# Antibody Recognition of a Bacterial S4 Domain Protein

The target is a bacterial RNA-binding S4 domain-containing protein: MSMPKTPHVVIISEEPIRLGQFFKLANLAQDGLDAKRVIQQGDVLVNGVLEIRRGRKLGHGDQVKLQDALYLIQLVTNGEIEKG

The starting antibody Fv, numbered sequentially along each chain, is: VH: EVQLQESGPSLVKPSQTLSLTCSVTGDSITSGAWSWIRKFPGNKLEYMGYIASSGDTGYHPSLKSRISITRDTSKNQYYLQLNSVTTEDTATYYCARLLMDYWGQGTSVTVSS VL: DIVLTQSPATLSVTPGDSVSLSCRASQSIEGELHWYQQKSHESPRLLIKYSDELQSGIPSRFSGSGSGTDFTLSINSVETEDFGMYFCQQVYEMPYTFGGGTKLEIK

A model of the two together, with the target as the first chain:
Amino acid sequence: MSMPKTPHVVIISEEPIRLGQFFKLANLAQDGLDAKRVIQQGDVLVNGVLEIRRGRKLGHGDQVKLQDALYLIQLVTNGEIEKG
Amino acid sequence: EVQLQESGPSLVKPSQTLSLTCSVTGDSITSGAWSWIRKFPGNKLEYMGYIASSGDTGYHPSLKSRISITRDTSKNQYYLQLNSVTTEDTATYYCARLLMDYWGQGTSVTVSS
Amino acid sequence: DIVLTQSPATLSVTPGDSVSLSCRASQSIEGELHWYQQKSHESPRLLIKYSDELQSGIPSRFSGSGSGTDFTLSINSVETEDFGMYFCQQVYEMPYTFGGGTKLEIK
């Protein structure tokens, strides 16, 4: 049956960030060409929907799926996680 | 070199299900996303939908009630099913890698009694 | 759905002419637009991706520009092999719609 996945939390200090910047922050690509290829070839979903734009804006609460790995974006300002 | 090839019937009767296969060589369908597109008489192209590397699908809203895109990763094939066809579904059907840098040759499908 | 309007519908030129084909989106699609060529009885061929990135293997006489809602495909010095249909496609959001096409034909 389905198994819920615990997302990897990725902390950002201001929103929005672009999906390409997210890959750098989450250390998901060793160089920018890898991030560009992965995104543009269709390996990435944002909130369950295919995303092929490196410039897609992400904010608090957005979920990024890369293959089987799930990432949750959390904004933290002045040491506090954004509420709701 | 990536190659895609469509296969399936060239004639389907109204109210039946159109079923097409895209066979992919030179790349794995578990990487990237894979699409179906059709071209109507009169040169109108319509993006029908995709199946992503994760297996998640996305469909054109006008087709959502009757389209299904599935795959068999062991055969490196993905499929189109279009239910309840009418003569308005007569078109050339293409499979393509999402980046649209590789397309199949296209297969002509006529929906007629 | 995002509507792409291509103009002109038909463009008649002599080989050697330089031409521009227009694609206009009904809303901003940033730079998320591809250009294709389709000759009779062939599959579409990707020319330009993401508004201005020339696809590998495409002659440098092809170029693309634009962002937001207005996009242009330019062909410097049209060659006889360039005649055919040209389509734009937005890849900003599903459904990834196509324009209605511009026919490039010999004058």

All structures and outcomes described here are computational predictions, and none has been checked by experiment.

Design 1. The starting Fv, which serves as the first baseline, receives heavy-chain D56E and light-chain E32N. Heavy-chain D56, in CDR-H2, packs against target L45 and forms a salt bridge with target K65, while light-chain E32, in CDR-L1, lies against target R53. The pair probably leaves the Fv binding much less tightly in the model, and the baseline stands. No reliable pose emerges. Removing a negative charge beside an arginine is a plausible cause, but the two effects cannot be separated here.

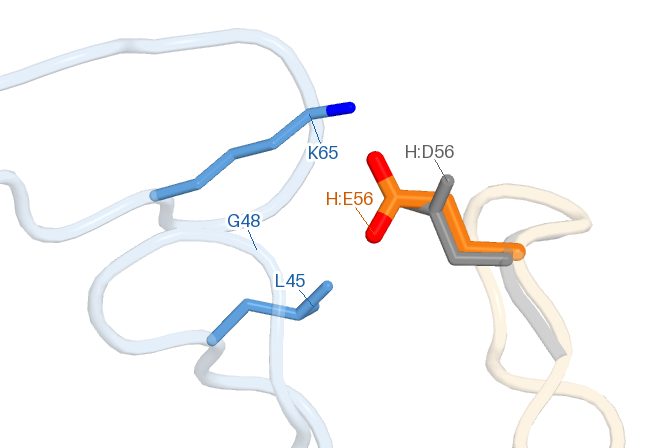
Heavy-chain D56E, overlaid on the baseline pose near target L45, G48 and K65, with the old side chain gray, the new one orange and target residues blue. Throughout, dashed lines are the polar contacts of just the one model drawn; a bond that most other predictions lack is treated as absent in the text.

Design 2. Heavy-chain D56E is now paired with heavy-chain L99I. The aspartate engages target L45 and K65, and the CDR-H3 leucine rests on target Q40 and Q41. Here the substitutions keep predicted binding about steady, and neither is retained. The glutamate preserves the packing and the salt bridge, while the isoleucine packs only against Q41. Either acid seems able to serve at heavy-chain 56, which points to light-chain E32N as the likelier liability in design 1.

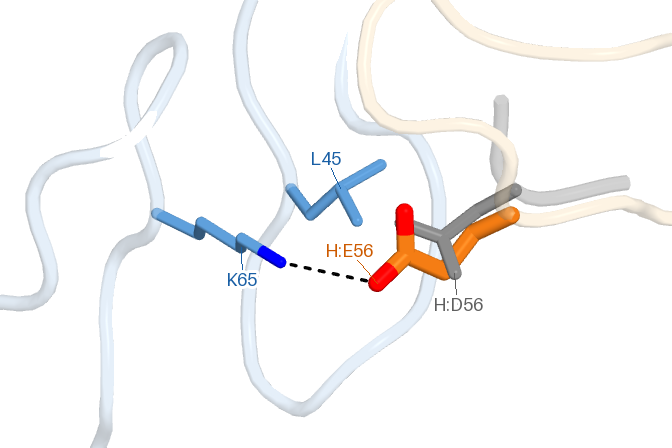
Heavy-chain D56E with target L45 and K65.

Design 3. Heavy-chain D56V replaces the partner of target K65. Light-chain Y92I replaces a CDR-L3 tyrosine that packs against target R53 and hydrogen-bonds to it through the backbone. Relative to the baseline, the pair makes the predicted interaction weaker and is set aside. The isoleucine keeps both kinds of contact with R53. The valine still meets target L45 but cannot form a salt bridge, so the missing charge is the more evident explanation.

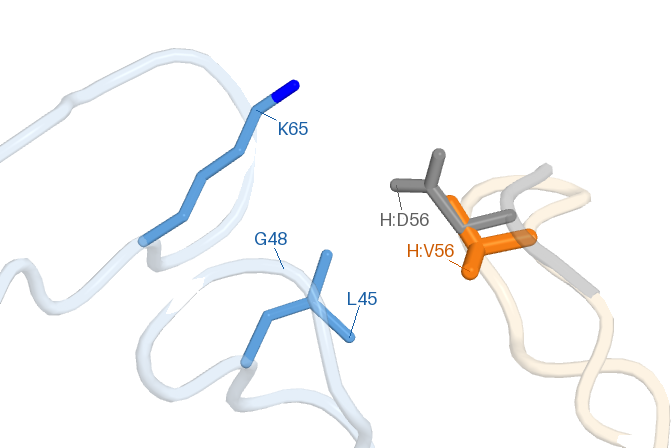
Heavy-chain D56V with target L45, G48 and K65.

Design 4. The substitutions are heavy-chain A33F and light-chain E53P. The CDR-H1 alanine touches target L50 and shares a backbone hydrogen bond with target Q41, and the CDR-L2 glutamate forms a salt bridge with target K36. Predicted binding deteriorates sharply, so both are dropped. The complex has no dependable pose. A phenyl ring may not fit where the backbones approach so closely, and proline both removes a charge and constrains its loop. Either could be responsible.

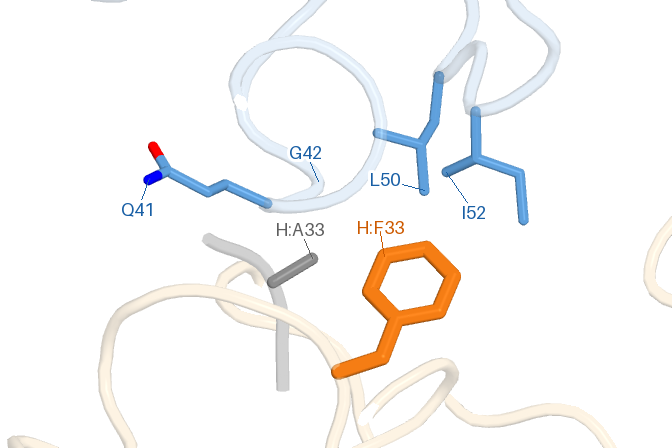
Heavy-chain A33F with target Q41, G42, L50 and I52.

Design 5. Heavy-chain D56S alone changes the residue that contacts target L45 and K65. According to the model, it probably leaves the Fv binding less tightly, and the aspartate stays. The pose becomes uncertain. Serine is polar but short and uncharged, so this isolated change suggests that the site beside K65 calls for a carboxylate.

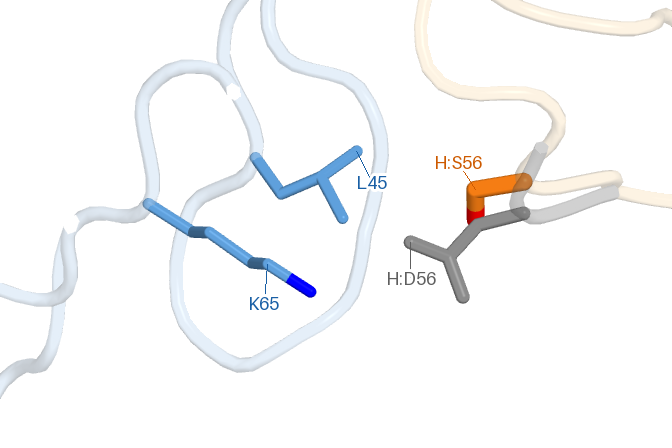
Heavy-chain D56S with target L45 and K65.

Design 6. Heavy-chain L98V shortens a CDR-H3 residue packed against target L50 and I52, and light-chain E32D shortens the acid lying against target R53. Here the pair raises predicted binding and becomes the new baseline. The aspartate keeps its packing and adds a salt bridge to R53, while the valine only grazes target Q40, Q41, G42, L50 and I52. Heavy-chain A33 gains contact with G42, and heavy-chain L99 loses its packing on Q41. A better-placed carboxylate may explain the gain, although the smaller valine could also let the surfaces settle together.

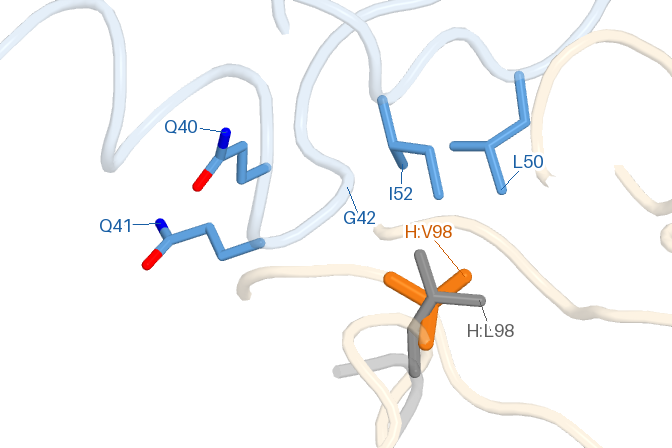
Heavy-chain L98V with target Q40, Q41, G42, L50 and I52.

Design 7. Heavy-chain S53N is combined with light-chain Y50D. In the current baseline the CDR-H2 serine skims target G42 and D43, while the CDR-L2 tyrosine packs against target Q40 and hydrogen-bonds to the backbone of target I52. Relative to that baseline, the modelled interaction is weaker, and neither change is kept. The asparagine packs against D43 and hydrogen-bonds to it, and light-chain K49 gains a hydrogen bond to Q40. The aspartate, however, scarcely reaches Q40. The new polar contacts apparently fail to make up for the tyrosine's ring and hydroxyl.

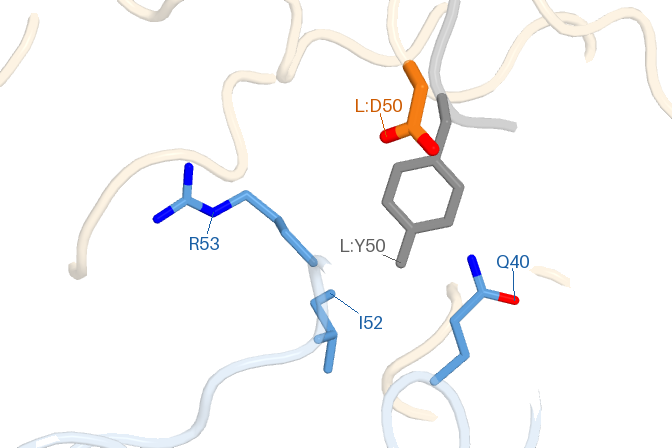
Light-chain Y50D with target Q40, I52 and R53.

Design 8. Heavy-chain L99M alters a residue now only brushing target Q40, and light-chain Y96L alters a CDR-L3 residue in light contact with target L50 and I52. Computed binding deteriorates greatly, and the baseline is unchanged. The methionine packs against I52, but the leucine makes no lasting contact with the target. Losing the aromatic ring may leave this hydrophobic patch poorly covered, though the methionine could share the blame.

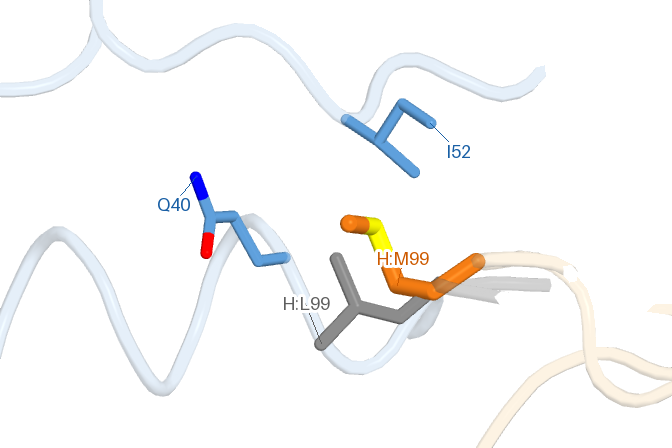
Heavy-chain L99M with target Q40 and I52.

Design 9. Light-chain E30K reverses the charge of a CDR-L1 residue at the fringe of target R18, R53, G55 and K57. It probably leaves the Fv binding less tightly in the model and is not adopted. The new lysine sits close to K57, so repulsion between like charges is the likely reason. Even a residue with little direct contact can feel a basic patch.

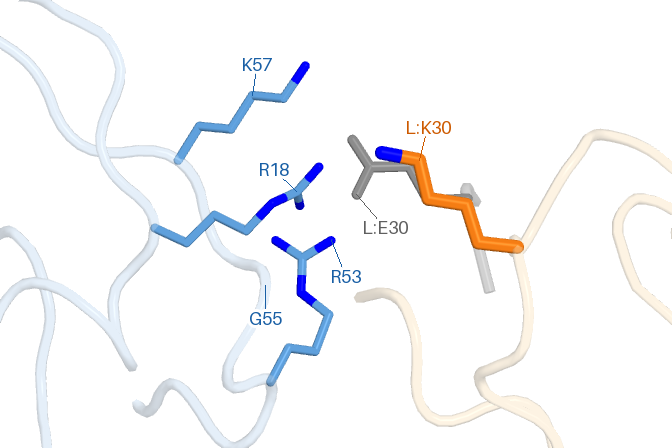
Light-chain E30K with target R18, R53, G55 and K57.

Design 10. Light-chain E30I changes the same glutamate beside the basic patch, and light-chain V91A trims a CDR-L3 residue packed against target I52. Here the pair lowers predicted binding severely and is discarded. No trustworthy pose is available to show why. The loss of a favorable charge and the loss of hydrophobic bulk may both contribute.

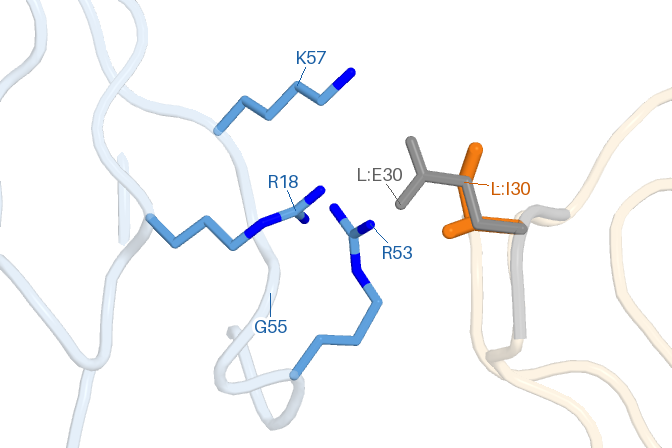
Light-chain E30I, overlaid on the baseline pose, with target R18, R53, G55 and K57.

Design 11. Heavy-chain G32T adds a side chain to a CDR-H1 glycine whose backbone hydrogen-bonds to target D43. It accompanies heavy-chain D56S, at the contact with target L45 and K65. Relative to the baseline, the pair makes the computed interaction far weaker, and both are rejected. The pose is again unresolved. The serine was already unfavorable in design 5, and a branched threonine may add to the cost by crowding the backbone contact.

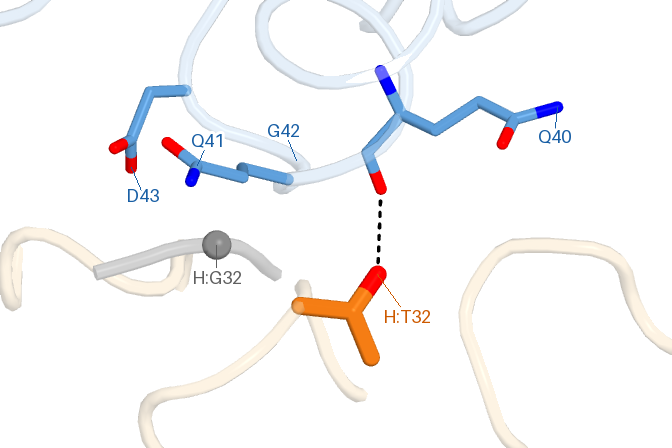
Heavy-chain G32T with target Q40, Q41, G42 and D43.

Design 12. Heavy-chain S54N and L99F enlarge two marginal contacts: the CDR-H2 serine lies at the edge of target L45, K65 and Q67, and the leucine at the edge of target Q40. Predicted binding deteriorates markedly, so the baseline holds. The model finds no convincing pose. Crowding is a possible cause, since a light contact need not mean spare room, but neither substitution can be singled out.

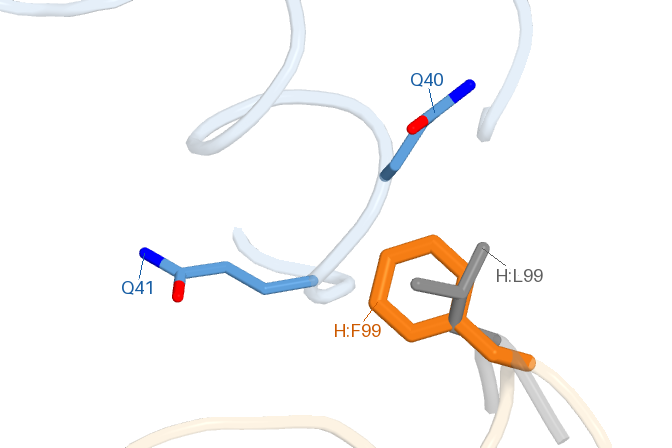
Heavy-chain L99F with target Q40 and Q41.

Design 13. Light-chain Y96W replaces the tyrosine that just reaches target L50 and I52. The model indicates that it probably leaves the Fv binding more tightly, and it joins the baseline. The tryptophan packs against I52, and nearby light-chain M94 now packs against L50. The broader indole ring likely covers this hydrophobic surface more fully, which agrees with the loss of contact seen for leucine in design 8.

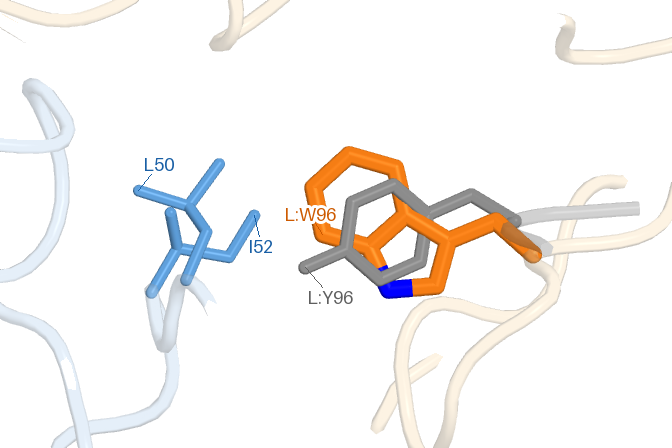
Light-chain Y96W with target L50 and I52.

Design 14. Heavy-chain G32Y changes the glycine bonded to target D43, and light-chain D32E restores the original acid in place of the aspartate paired with target R53. Here the substitutions lower predicted binding and are not carried forward. The tyrosine packs against target Q41, but the bond to D43 is gone, and the glutamate touches R53 without a salt bridge. Heavy-chain L99 gains packing on target Q40, while light-chain M94 loses it on target L50. The added packing seems a poor exchange for the interactions lost.

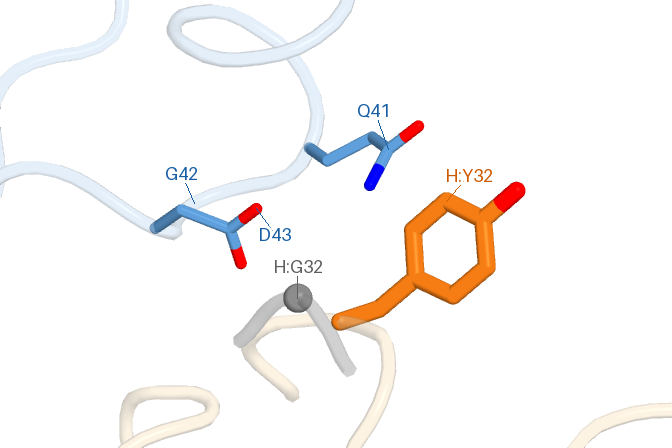
Heavy-chain G32Y with target Q41, G42 and D43.

Design 15. Heavy-chain G32H and D56Y place rings at the backbone contact with target D43 and the salt bridge with target K65. Relative to the baseline, the predicted interaction is much weaker, and both are abandoned. No pose can be assigned with confidence. The result fits a preference for glycine at the first site and an acid at the second, without showing which matters more.

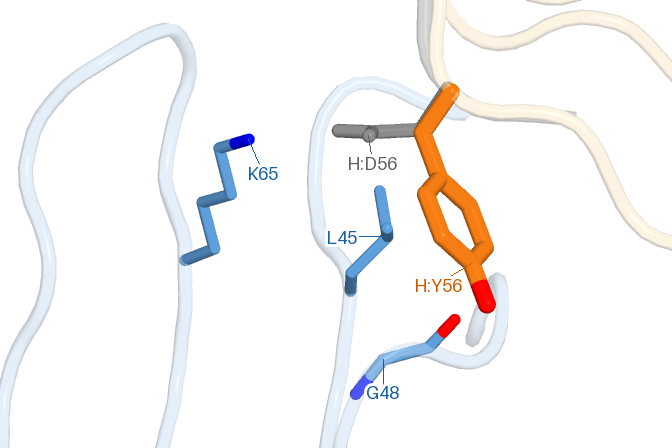
Heavy-chain D56Y, overlaid on the baseline pose, with target L45, G48 and K65.

Design 16. Light-chain V91A is tested alone, shrinking the valine that rests on target I52. Modelled binding deteriorates, and the valine is kept. The alanine still meets I52, and heavy-chain V98 gains packing on target L50. However, heavy-chain G32 loses its bond to target D43 and light-chain M94 its packing on L50. The valine's bulk may therefore help set the position of the whole Fv.

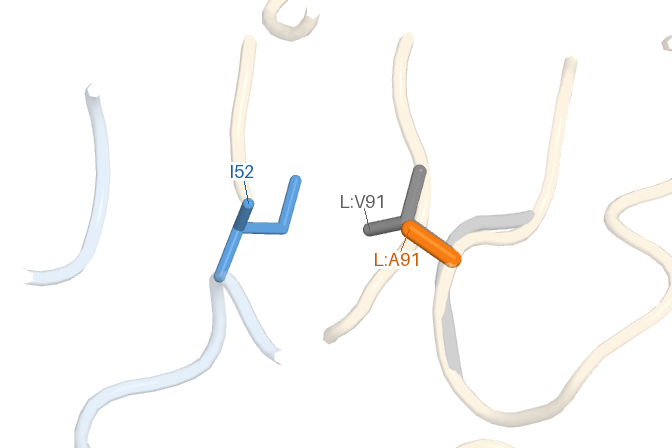
Light-chain V91A with target I52.

Design 17. Heavy-chain L99P replaces the leucine that grazes target Q40, and light-chain E93Q neutralizes a CDR-L3 residue with no persistent target contact. In the model, the pair probably leaves the Fv binding more tightly, and it becomes the baseline. The proline lightly touches Q40 and target I52, the glutamine remains out of contact, and light-chain W96 extends its packing to target L50. The direct contacts explain little. Proline may steady CDR-H3, but the change in charge could also contribute.

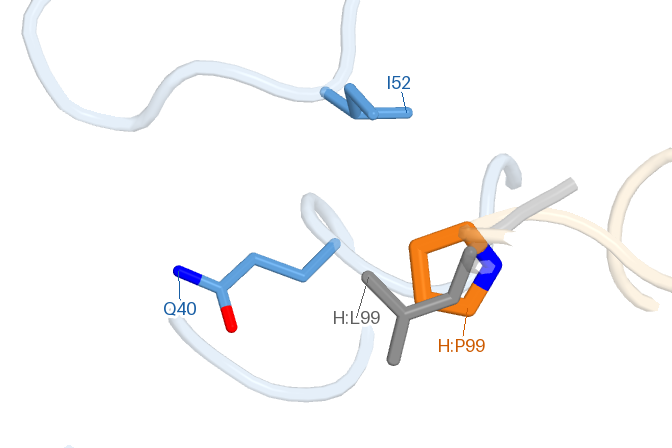
Heavy-chain L99P with target Q40 and I52.

Design 18. Light-chain D32H replaces the aspartate that packs against target R53 and forms a salt bridge with it. Here the substitution lowers predicted binding drastically, and the aspartate remains. No credible pose is found. Histidine is bulkier and lacks the negative charge, which supports the inference that R53 is best met by a short acid.

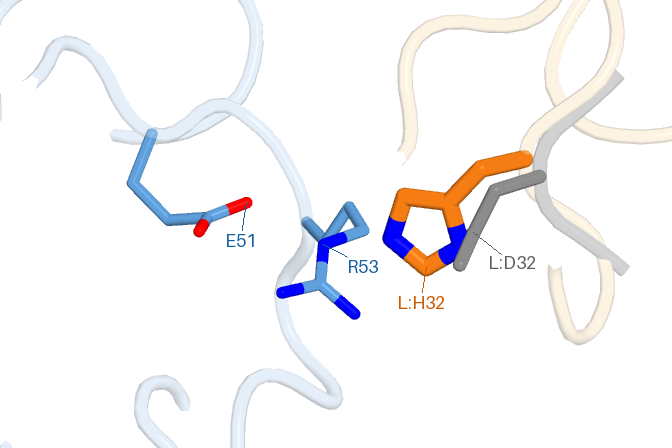
Light-chain D32H, overlaid on the baseline pose, with target E51 and R53.

The best overall is design 17, which carries heavy-chain L98V and L99P with light-chain E32D, E93Q and Y96W. It has a confidently modelled interface and is predicted to bind far better than the starting Fv.

Its sequence is: VH: EVQLQESGPSLVKPSQTLSLTCSVTGDSITSGAWSWIRKFPGNKLEYMGYIASSGDTGYHPSLKSRISITRDTSKNQYYLQLNSVTTEDTATYYCARVPMDYWGQGTSVTVSS VL: DIVLTQSPATLSVTPGDSVSLSCRASQSIEGDLHWYQQKSHESPRLLIKYSDELQSGIPSRFSGSGSGTDFTLSINSVETEDFGMYFCQQVYQMPWTFGGGTKLEIK

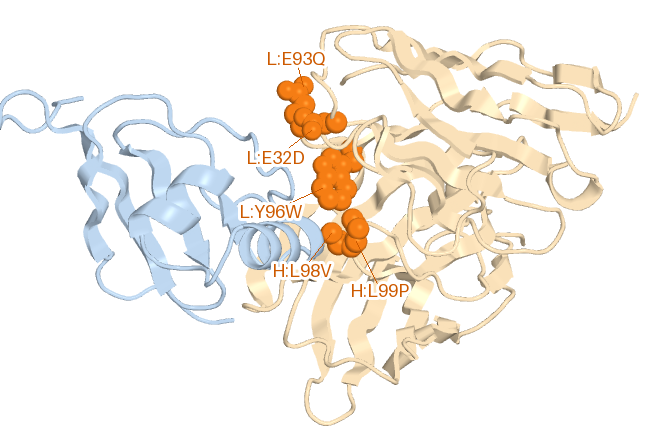
The final complex, with the target pale blue, the binder pale orange and the side chains that differ from the start shown as orange spheres.

For this target, the predictions favor hydrophobic cover over L50 and I52, surrounded by acids that face its basic residues. The cover comes largely from light-chain V91, M94 and W96 and heavy-chain V98, with single substitutions supporting tryptophan at light-chain 96 and valine at light-chain 91. Among the acids, aspartate is preferred at light-chain 32, opposite target R53, whereas either aspartate or glutamate appears to suit heavy-chain 56, opposite target K65. Light-chain E53 pairs with target K36, and light-chain E30 suits the basic edge near target K57.

The predictions also favor keeping heavy-chain G32 and A33 small, so that their backbones can reach target D43 and Q41, and retaining the tyrosine at position 50 of each chain, where it hydrogen-bonds to the target backbone. The support for these choices comes only from paired substitutions or modelled contacts, as does that for proline at heavy-chain 99. The changes to avoid are removing or reversing the interface acids, adding bulk to CDR-H1 where it meets the target, and shrinking the light-chain residues over target L50 and I52.